# Nanobody design against a molybdopterin synthase sulfur carrier subunit

The target is the sulfur carrier subunit of molybdopterin synthase from Caldisphaera.

Target sequence: MKIKILMLGTLYLITKHFENIVDFDFEPKLIDVINYIINKHPEIKNQIINNEKLLDNLSILVNGREYRYINEGLNLILKDGDTVAIVPPAGGGIFIQ

The site runs from a strand and loop (Val22 to Lys29), along a helix (Ile31 to Lys40), to a later loop that includes Ile49, Glu52, Lys53 and Leu54. The binder is a 125-residue nanobody that reaches it mainly through its binding loops, CDR1 to CDR3.

Starting nanobody: QVQLVESGGGLVQAGGSLRLSCAASGRTDSIYAMGWFRQAPGKEREFVAAIYVILPGSYYADSVKGRFTISRDNAKNTVYLQMNSLKPEDTAVYYCAALLDSTRSPPRPRSYDYWGQGTQVTVSS

Folding the sequences together gives this model.
């Protein structure tokens, strides 16, 4: 099963990977894809999770739809060819505090 | 390079509880998920429960949902299986396993690279 992963914004700058197509040997849930991303790119872990929880201000899009608006949320079962985009919080921290 | 040691098995009456532990050692930083499987005499090994190491998410076999809970101790590289409301059908050798390949399915035995020696759980009626 092929899932397209987009790492956007600062995630692209850190990982040097914008798009990656991953072949899972099963039907992944959204949480499986997120764990895969952190496993393959440990350098971005702190951009995605804190204290074993997803950051509140992280956007995760499944085929353009933000997971918080999907009933199954992180338990959504993905289909072949689905796109998962990870969008970190916008920019530059210091200006907001 | 990963070693797994189960403990906590034993004999218990139906309706009772046991807590299994699995201590991981060696190259534990390579572990992606931890799982519990069981095998009764004359049967194939079956999935019980699994948990991700980094962003906790868990899987359960339908036969154990609501009765068993998998958890992880952040400080000790240890995974637990809390087994409540035990039935004679839960009698088996319980195996801990470590999954390293993040593209493989946590409920599937063939996904797992390292296995413990097993611990016997016997539930008497």
């Amino acid at each position: 099963m092929k899932i397209k992963i987009l790492m956007l914004g600062t995630l692209y700058l850190i990982t040097k990977h914008f798009e990656n197509i991953v072949d899972f040997d099963f039907e992944p849930k959204l949480i499986d894809v997120i764990n895969y991303i952190i496993n393959k790119h440990p350098e971005i872990k702190n951009q995605i999770i804190n204290n074993e929880k997803l950051l509140d201000n992280l956007s995760i899009l499944v085929n353009g739809r933000e997971y918080r608006y999907i009933n199954e949320g992180l338990n959504l079962i993905l289909k072949d060819g689905d796109t998962v985009a990870i969008v970190p919080p916008a920019g530059g921290g210091i200006f907001i505090q | 390079q990963v070693q797994l040691v189960e403990s906590g098995g034993g004999l218990v009456q139906a309706g009772g509880s046991l807590r299994l532990s699995c201590a991981a050692s060696g190259r534990t930083d390579s572990i992606y998920a931890m799982g519990w499987f069981r095998q009764a005499p004359g049967k194939e090994r079956e999935f019980v429960a699994a948990i991700y190491v980094i962003l906790p998410g868990s899987y359960y076999a339908d036969s154990v949902k609501g009765r068993f809970t998998i958890s992880r101790d952040n400080a000790k590289n240890t995974v637990y299986l809390q087994m409540n409301s035990l039935k004679p059908e839960d009698t088996a050798v319980y195996y801990c396993a470590a999954l390293l390949d993040s593209t493989r399915s946590p409920p599937r035995p063939r996904s797992y690279d390292y296995w413990g020696q097993g611990t016997q759980v016997t539930v008497s009626s």

All structures and binding effects here are computed predictions, not measurements. Numbering is sequential along each chain and follows no antibody scheme. Each step mutates the nanobody and is compared with the parent sequence, the best design up to that point.

## Thr103Met

Thr103 in CDR3 rests against target Phe24 and Tyr36 and makes a backbone hydrogen bond with target Asp25. Methionine leaves predicted affinity about the same, and the parent sequence stays. It reaches target Val22 and Asp23 and retains Tyr36, but lost backbone bonds to Asp25 may cancel any gain.

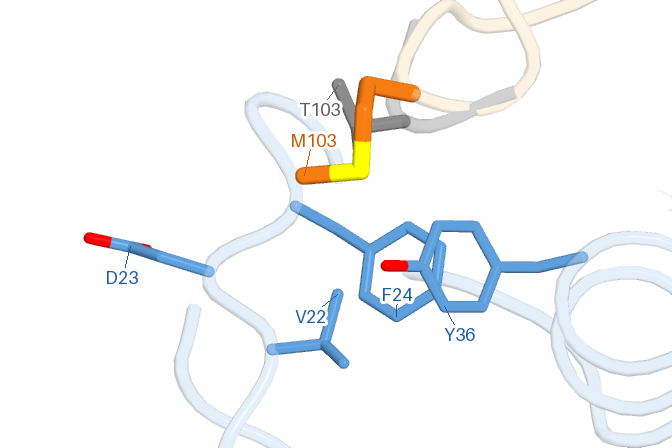
Thr103Met near target Val22, Asp23, Phe24 and Tyr36, with the old side chain gray, the new one orange and target residues blue. Each close-up shows one of several predicted models, with close polar atoms joined by dashes; some don't hold up in repeat predictions, and the text doesn't count them.

## Tyr52Lys

Tyr52 in CDR2 hydrogen bonds to target Asp32 and packs against it and Asn35. Predicted binding is essentially unchanged, so lysine is not adopted. Its salt bridge with Asp32 may just offset the hydrogen bonds that nanobody Tyr32 loses to the helix.

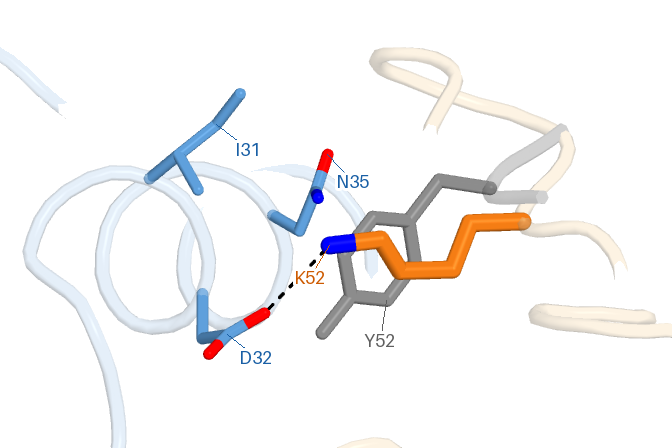
Tyr52Lys with target Ile31, Asp32 and Asn35.

## Tyr59Leu

Tyr59 in CDR2 also hydrogen bonds to target Asp32. Leucine is predicted to diminish binding and is rejected. The model cannot place this variant reliably, but leucine's inability to form that bond is a plausible cause.

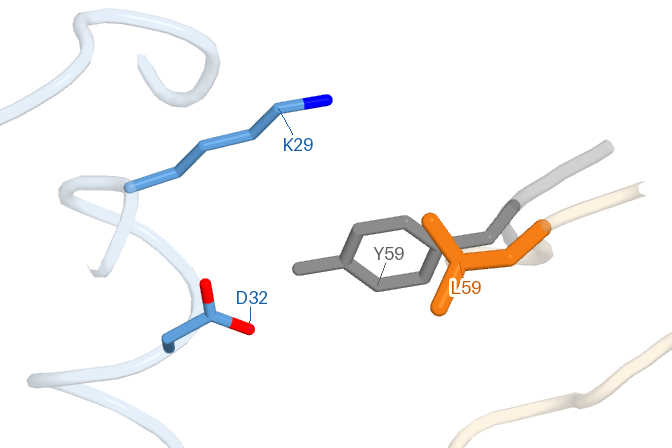
Tyr59Leu with target Lys29 and Asp32.

## Leu55His

Leu55 in CDR2 nestles against target Ile34, Lys53 and Leu54, and its backbone bonds to target Asn35. With histidine, predicted affinity decreases, so leucine stays. No dependable binding arrangement emerges; a polar ring may suit this largely nonpolar patch poorly.

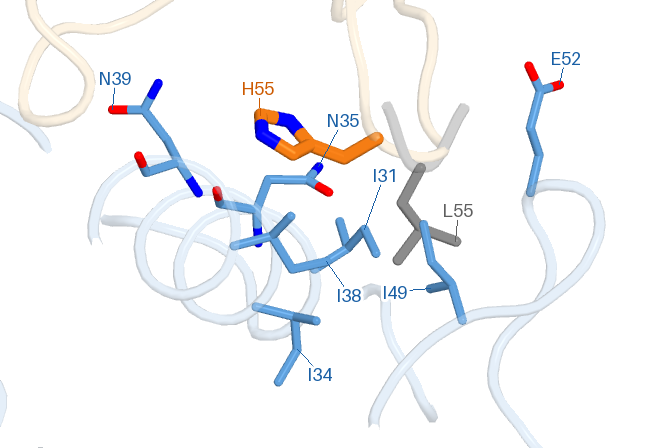
Leu55His amid target Ile31, Ile34, Asn35, Ile38 and Ile49.

## Pro56Ser/Gly57Asn/Arg108Lys

In CDR2, Pro56 lies against target Glu52 and Gly57 grazes target Ile31, while CDR3's Arg108 forms a salt bridge and hydrogen bond with target Asp25. Predicted binding holds level, and none is kept. Asn57 packs on Ile31, perhaps compensating as Ser56 and Lys108 largely let go of their partners.

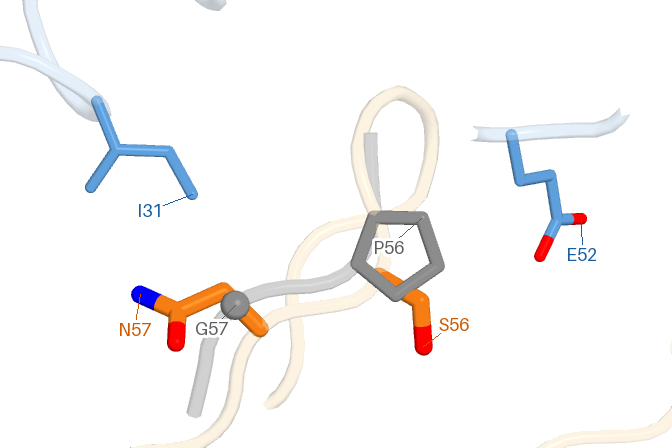
Gly57Asn and Pro56Ser with target Ile31 and Glu52.

## Pro56Ile

Here Pro56, the neighbor of target Glu52, changes alone. The variant is predicted to bind more tightly and becomes the parent sequence. Ile56 retains the packing and adds a backbone hydrogen bond with Glu52, possibly using the amide hydrogen that proline lacks. Nanobody Ile54 also gains contact with target Asn39.

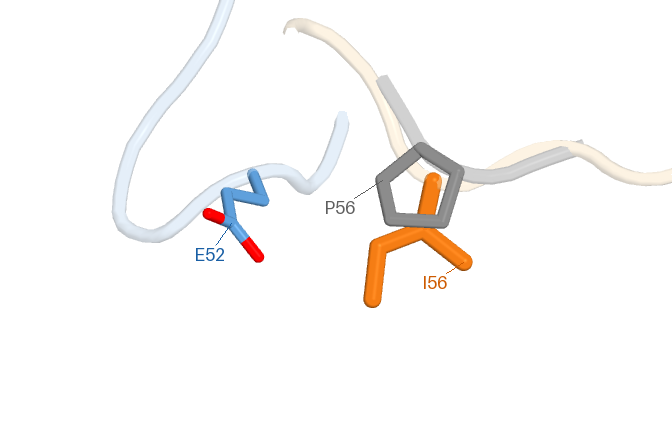
Pro56Ile beside target Glu52.

## Arg110Glu

Arg110 in CDR3 has no lasting contact with the target. Reversing its charge makes no appreciable difference to predicted affinity, and arginine remains. Glutamate finds no partner either, which suggests the position lies outside the interface.

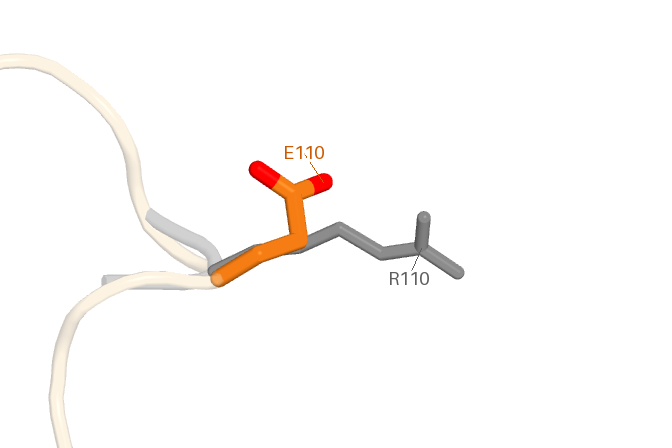
Arg110Glu, with no target residue near enough to draw.

## Tyr59Gly/Ser105Thr/Arg108Gly

Tyr59 bonds to target Asp32, while in CDR3 Ser105 touches target Phe26 and Arg108 pairs with target Asp25. Predicted binding is much weaker, and the set is discarded. The complex cannot be modelled with confidence, perhaps because the glycines remove the partners of two aspartates at once.

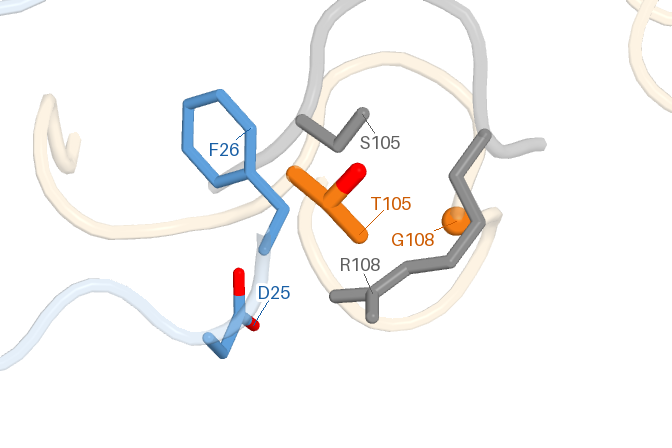
Ser105Thr and Arg108Gly with target Asp25 and Phe26.

## Ile56Ala/Arg104Lys

Ile56 packs and bonds with target Glu52, and Arg104 in CDR3 leans on target Asp25. The pair is less likely to bind, by the model, and is dropped. Ala56 keeps both interactions and Lys104 adds a salt bridge to Asp25. Nanobody Ile54 loses target Asn39, but the contacts offer no clear explanation.

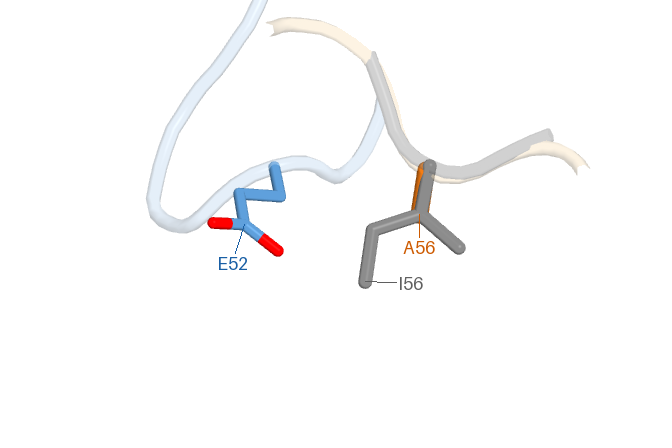
Ile56Ala beside target Glu52.

## Tyr32Phe/Ser102Asn

Tyr32 in CDR1 packs on target Asn35, Tyr36 and Asn39 and bonds to the backbone of target Asp32 and Tyr36. Ser102 in CDR3 touches Tyr36 and bonds to Asn39. Predicted affinity decreases, so neither mutation is retained. Asn102 reproduces serine's contacts, whereas Phe32 loses the hydroxyl's bonds, a possible but unisolated cause.

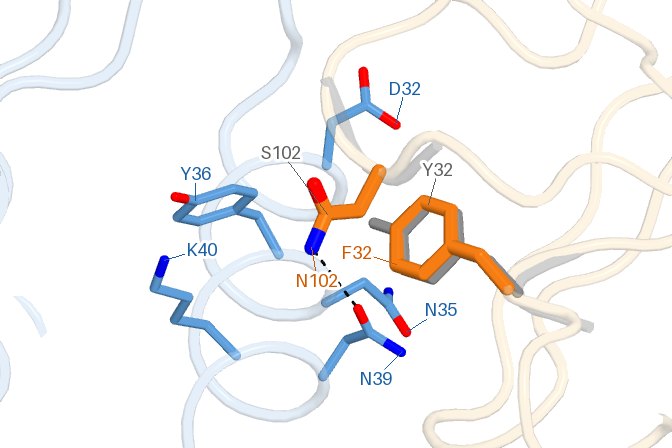
Tyr32Phe and Ser102Asn with target Asp32, Asn35, Tyr36 and Asn39.

## Tyr52Asp/Ser102Tyr/Ser105Lys

Tyr52 bonds to target Asp32, Ser102 bonds to target Asn39, and Ser105 touches target Phe26. The combination is predicted to diminish binding sharply and is set aside. With no trustworthy structure, the causes are conjectural: Asp52 could repel Asp32, and the bulky serine replacements could crowd the interface.

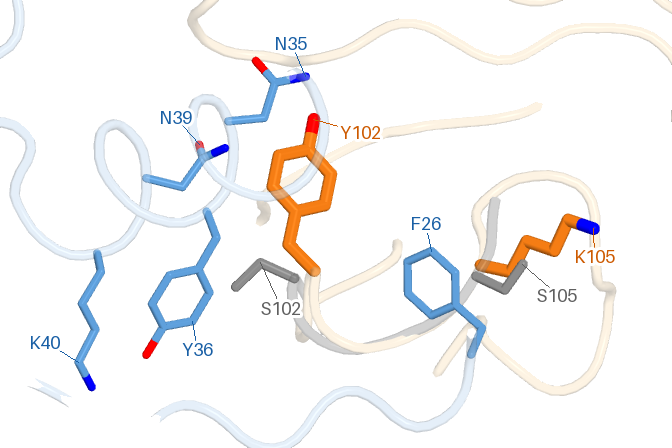
Ser102Tyr and Ser105Lys with target Phe26, Tyr36, Asn39 and Lys40.

## Tyr52Ser/Gly57Ser/Arg104Lys

Tyr52 contacts target Asp32 and Asn35, Gly57 skims target Ile31, and Arg104 rests on target Asp25. Predicted affinity increases greatly, making this the new parent sequence. Ser52 hydrogen bonds to Asn35, Ser57 bonds to target Lys29 and Asp32, and Lys104 stays against Asp25. Nanobody Leu55 now reaches target Ile49, although Ile56 leaves target Glu52. Small hydroxyl side chains may let CDR2 fit the helix more closely, but no mutation can be credited alone.

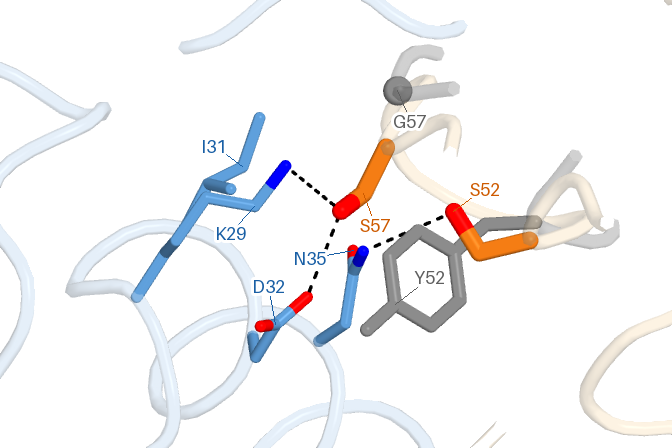
Tyr52Ser and Gly57Ser with target Lys29, Ile31, Asp32 and Asn35.

## Tyr32Ser/Tyr59Leu

Tyr32 now covers target Asn35 and Asn39, while Tyr59 packs on target Lys29 and bonds to Asp32. The variant is predicted to bind more weakly, so both tyrosines stay. Ser32 only brushes Asn39 and Leu59 loses steady contact. Ser52 and Ser57 each lose a hydrogen bond too, suggesting that the tyrosines support their neighbors.

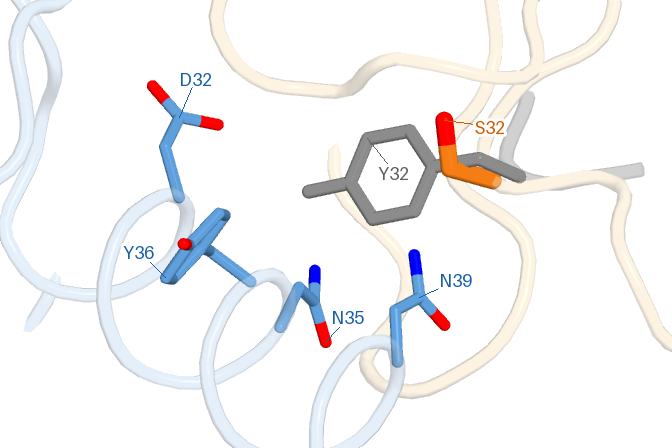
Tyr32Ser with target Asp32, Asn35, Tyr36 and Asn39.

## Leu55Phe/Tyr59Val/Ser102Asp

Leu55 sits among target Ile31, Ile34, Ile49, Lys53 and Leu54. Tyr59 engages target Lys29 and Asp32, and Ser102 engages target Tyr36 and Asn39. Predicted binding is far weaker, and the parent sequence stands. Phe55 touches more residues and Asp102 forms a salt bridge with target Lys40. These gains apparently cannot make up for Val59 disengaging and Ser52 and Ser57 each losing a bond.

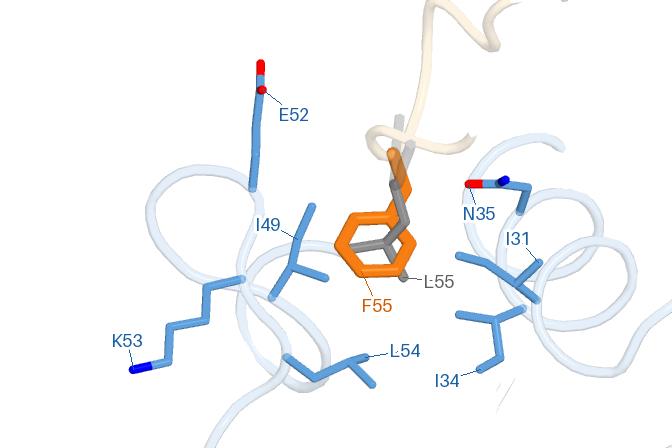
Leu55Phe among target Ile31, Ile34, Ile49, Lys53 and Leu54.

## Leu55Tyr/Tyr59Arg

Leu55 occupies the same nonpolar patch, and Tyr59 spans target Lys29 and Asp32. This pair is less likely to bind, by the model, and is not carried forward. Tyr55 bonds to the backbone of target Leu54 but loses Ile34. Arg59 forms a salt bridge with Asp32 yet brings positive charge close to Lys29, which may help explain why Ser57 loses its bonds to both.

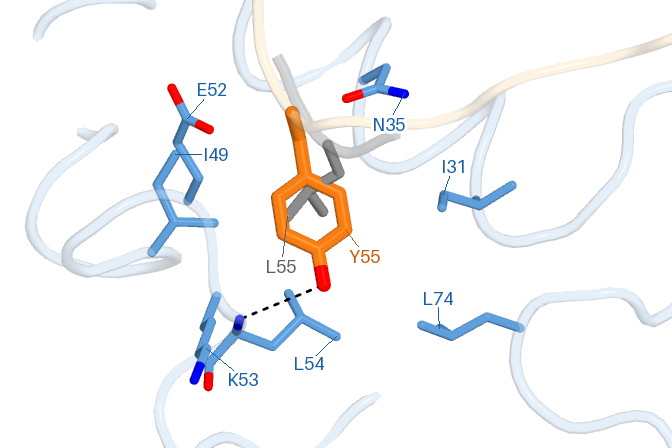
Leu55Tyr among target Ile31, Asn35, Ile49, Lys53 and Leu54.

## Tyr32Lys/Ile54Arg

Tyr32 and CDR2's Ile54 both touch target Asn35 and Asn39, and Ile54 also touches target Ile38. Predicted affinity is little changed, and the parent sequence is retained. Lys32 still reaches Asn39, and Arg54 bonds to it. Arg54's closeness to target Lys45 and the loss of Ser102's bond to Asn39 may offset that gain.

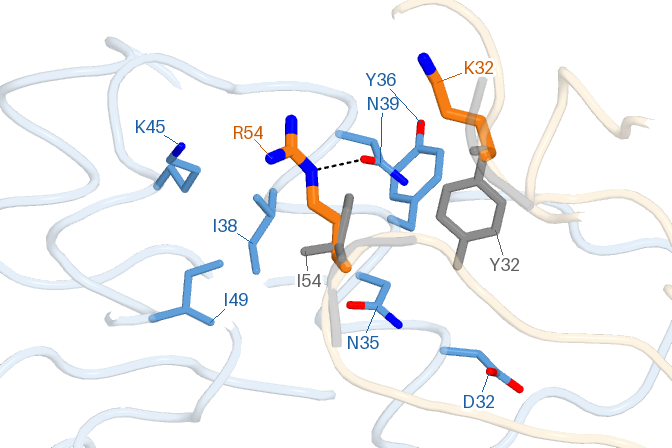
Ile54Arg and Tyr32Lys with target Asn35, Ile38, Asn39 and Lys45.

## Ser52Ala/Ser57Ala/Ser58Ala

In CDR2, Ser52 bonds to target Asn35, Ser57 to target Lys29 and Asp32, and the Ser58 backbone to Lys29. With three alanines, predicted affinity decreases steeply, so the serines remain. All these bonds vanish, and Ala57's packing on target Ile31 seems a poor substitute. The polar network probably matters, beyond small size alone.

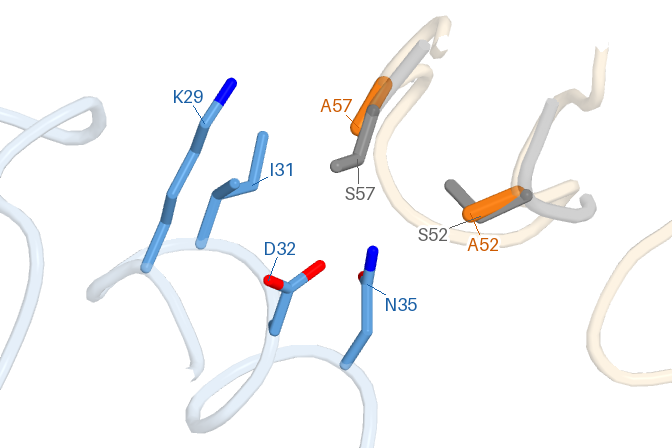
Ser57Ala and Ser52Ala with target Lys29, Ile31, Asp32 and Asn35.

## Ile56Ala/Pro107Thr

Ile56 now only grazes target Ile31, and Pro107 in CDR3 has no consistent target contact. The pair is predicted to boost binding and becomes the parent sequence. Neither new residue adds a contact, but Ser57 gains packing on Ile31 and Tyr59 on target Asp32. The effect may be indirect, through loop shape. Ile56Ala earlier accompanied weaker predicted binding, so its partner mutation or background may matter.

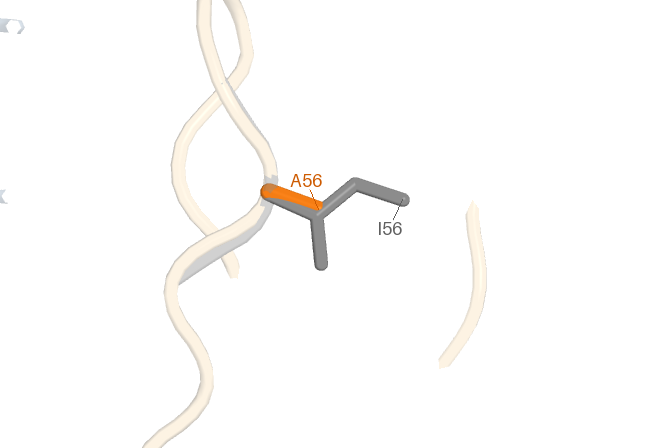
Ile56Ala, with no target residue close enough to show.

## Ala56Asn/Ser57Gly/Tyr59Phe

Ala56 lightly touches target Ile31, while Ser57 and Tyr59 both contact target Lys29 and bond to Asp32. The variant is predicted to bind much more weakly and is rejected. Asn56 and Gly57 make only glancing contacts, and Phe59 packs on Asp32 without bonding. Removing two hydroxyls from the network is the likeliest reason.

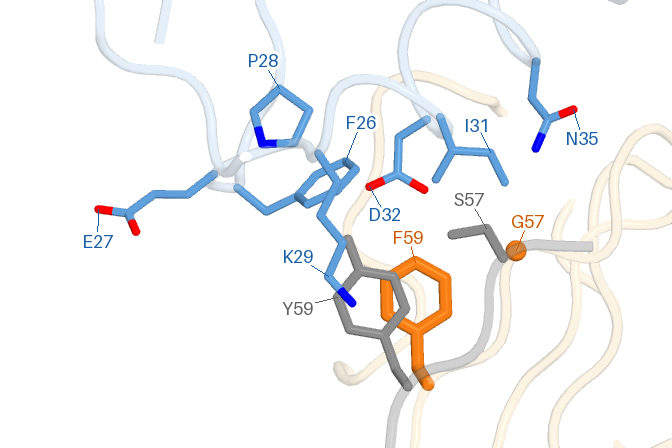
Tyr59Phe and Ser57Gly with target Lys29, Ile31, Asp32 and Asn35.

## What the predictions favor

The best design carries Tyr52Ser/Pro56Ala/Gly57Ser/Arg104Lys/Pro107Thr. Its interface is modelled with confidence, and its predicted binding is far stronger than the starting nanobody's.

Final nanobody: QVQLVESGGGLVQAGGSLRLSCAASGRTDSIYAMGWFRQAPGKEREFVAAISVILASSYYADSVKGRFTISRDNAKNTVYLQMNSLKPEDTAVYYCAALLDSTKSPTRPRSYDYWGQGTQVTVSS

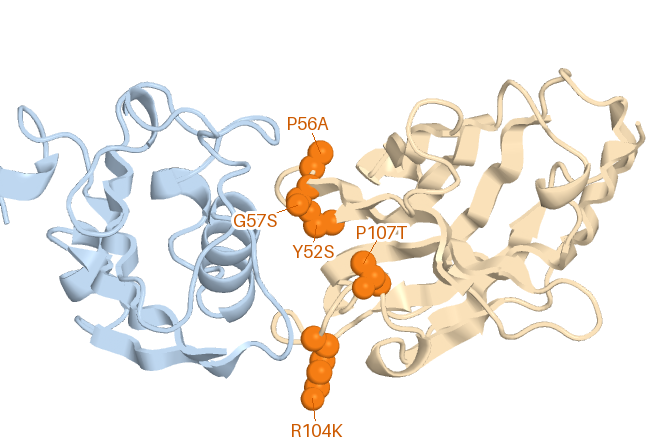
The final complex, with the target pale blue, the nanobody pale orange and side chains that differ from the start as orange spheres.

The predictions favor a hydrogen-bond network between CDR2 and target Lys29, Asp32 and Asn35, built from Ser52, Ser57, the Ser58 backbone and Tyr59. Every variant replacing Tyr59 has weaker predicted binding. Beside this network, aliphatic Leu55 suits the patch around target Ile31, Ile34 and Ile49, while Ile54, Tyr32 and Ser102 gather around target Asn39.

At the edges, CDR3 residues 103 to 106 follow target Phe24 to Phe26 through packing and backbone bonds, and Arg108 pairs with target Asp25. Framework Arg72 and Asn74, never varied, hold target Glu52. Nanobody position 110 tolerates charge reversal, and the preference at 56 appears to depend on context.

Although mostly drawn from combined mutations, the predictions argue against stripping the CDR2 hydroxyls, placing a ring at nanobody position 55 or an acid at 52, and adding salt bridges at the expense of the existing network.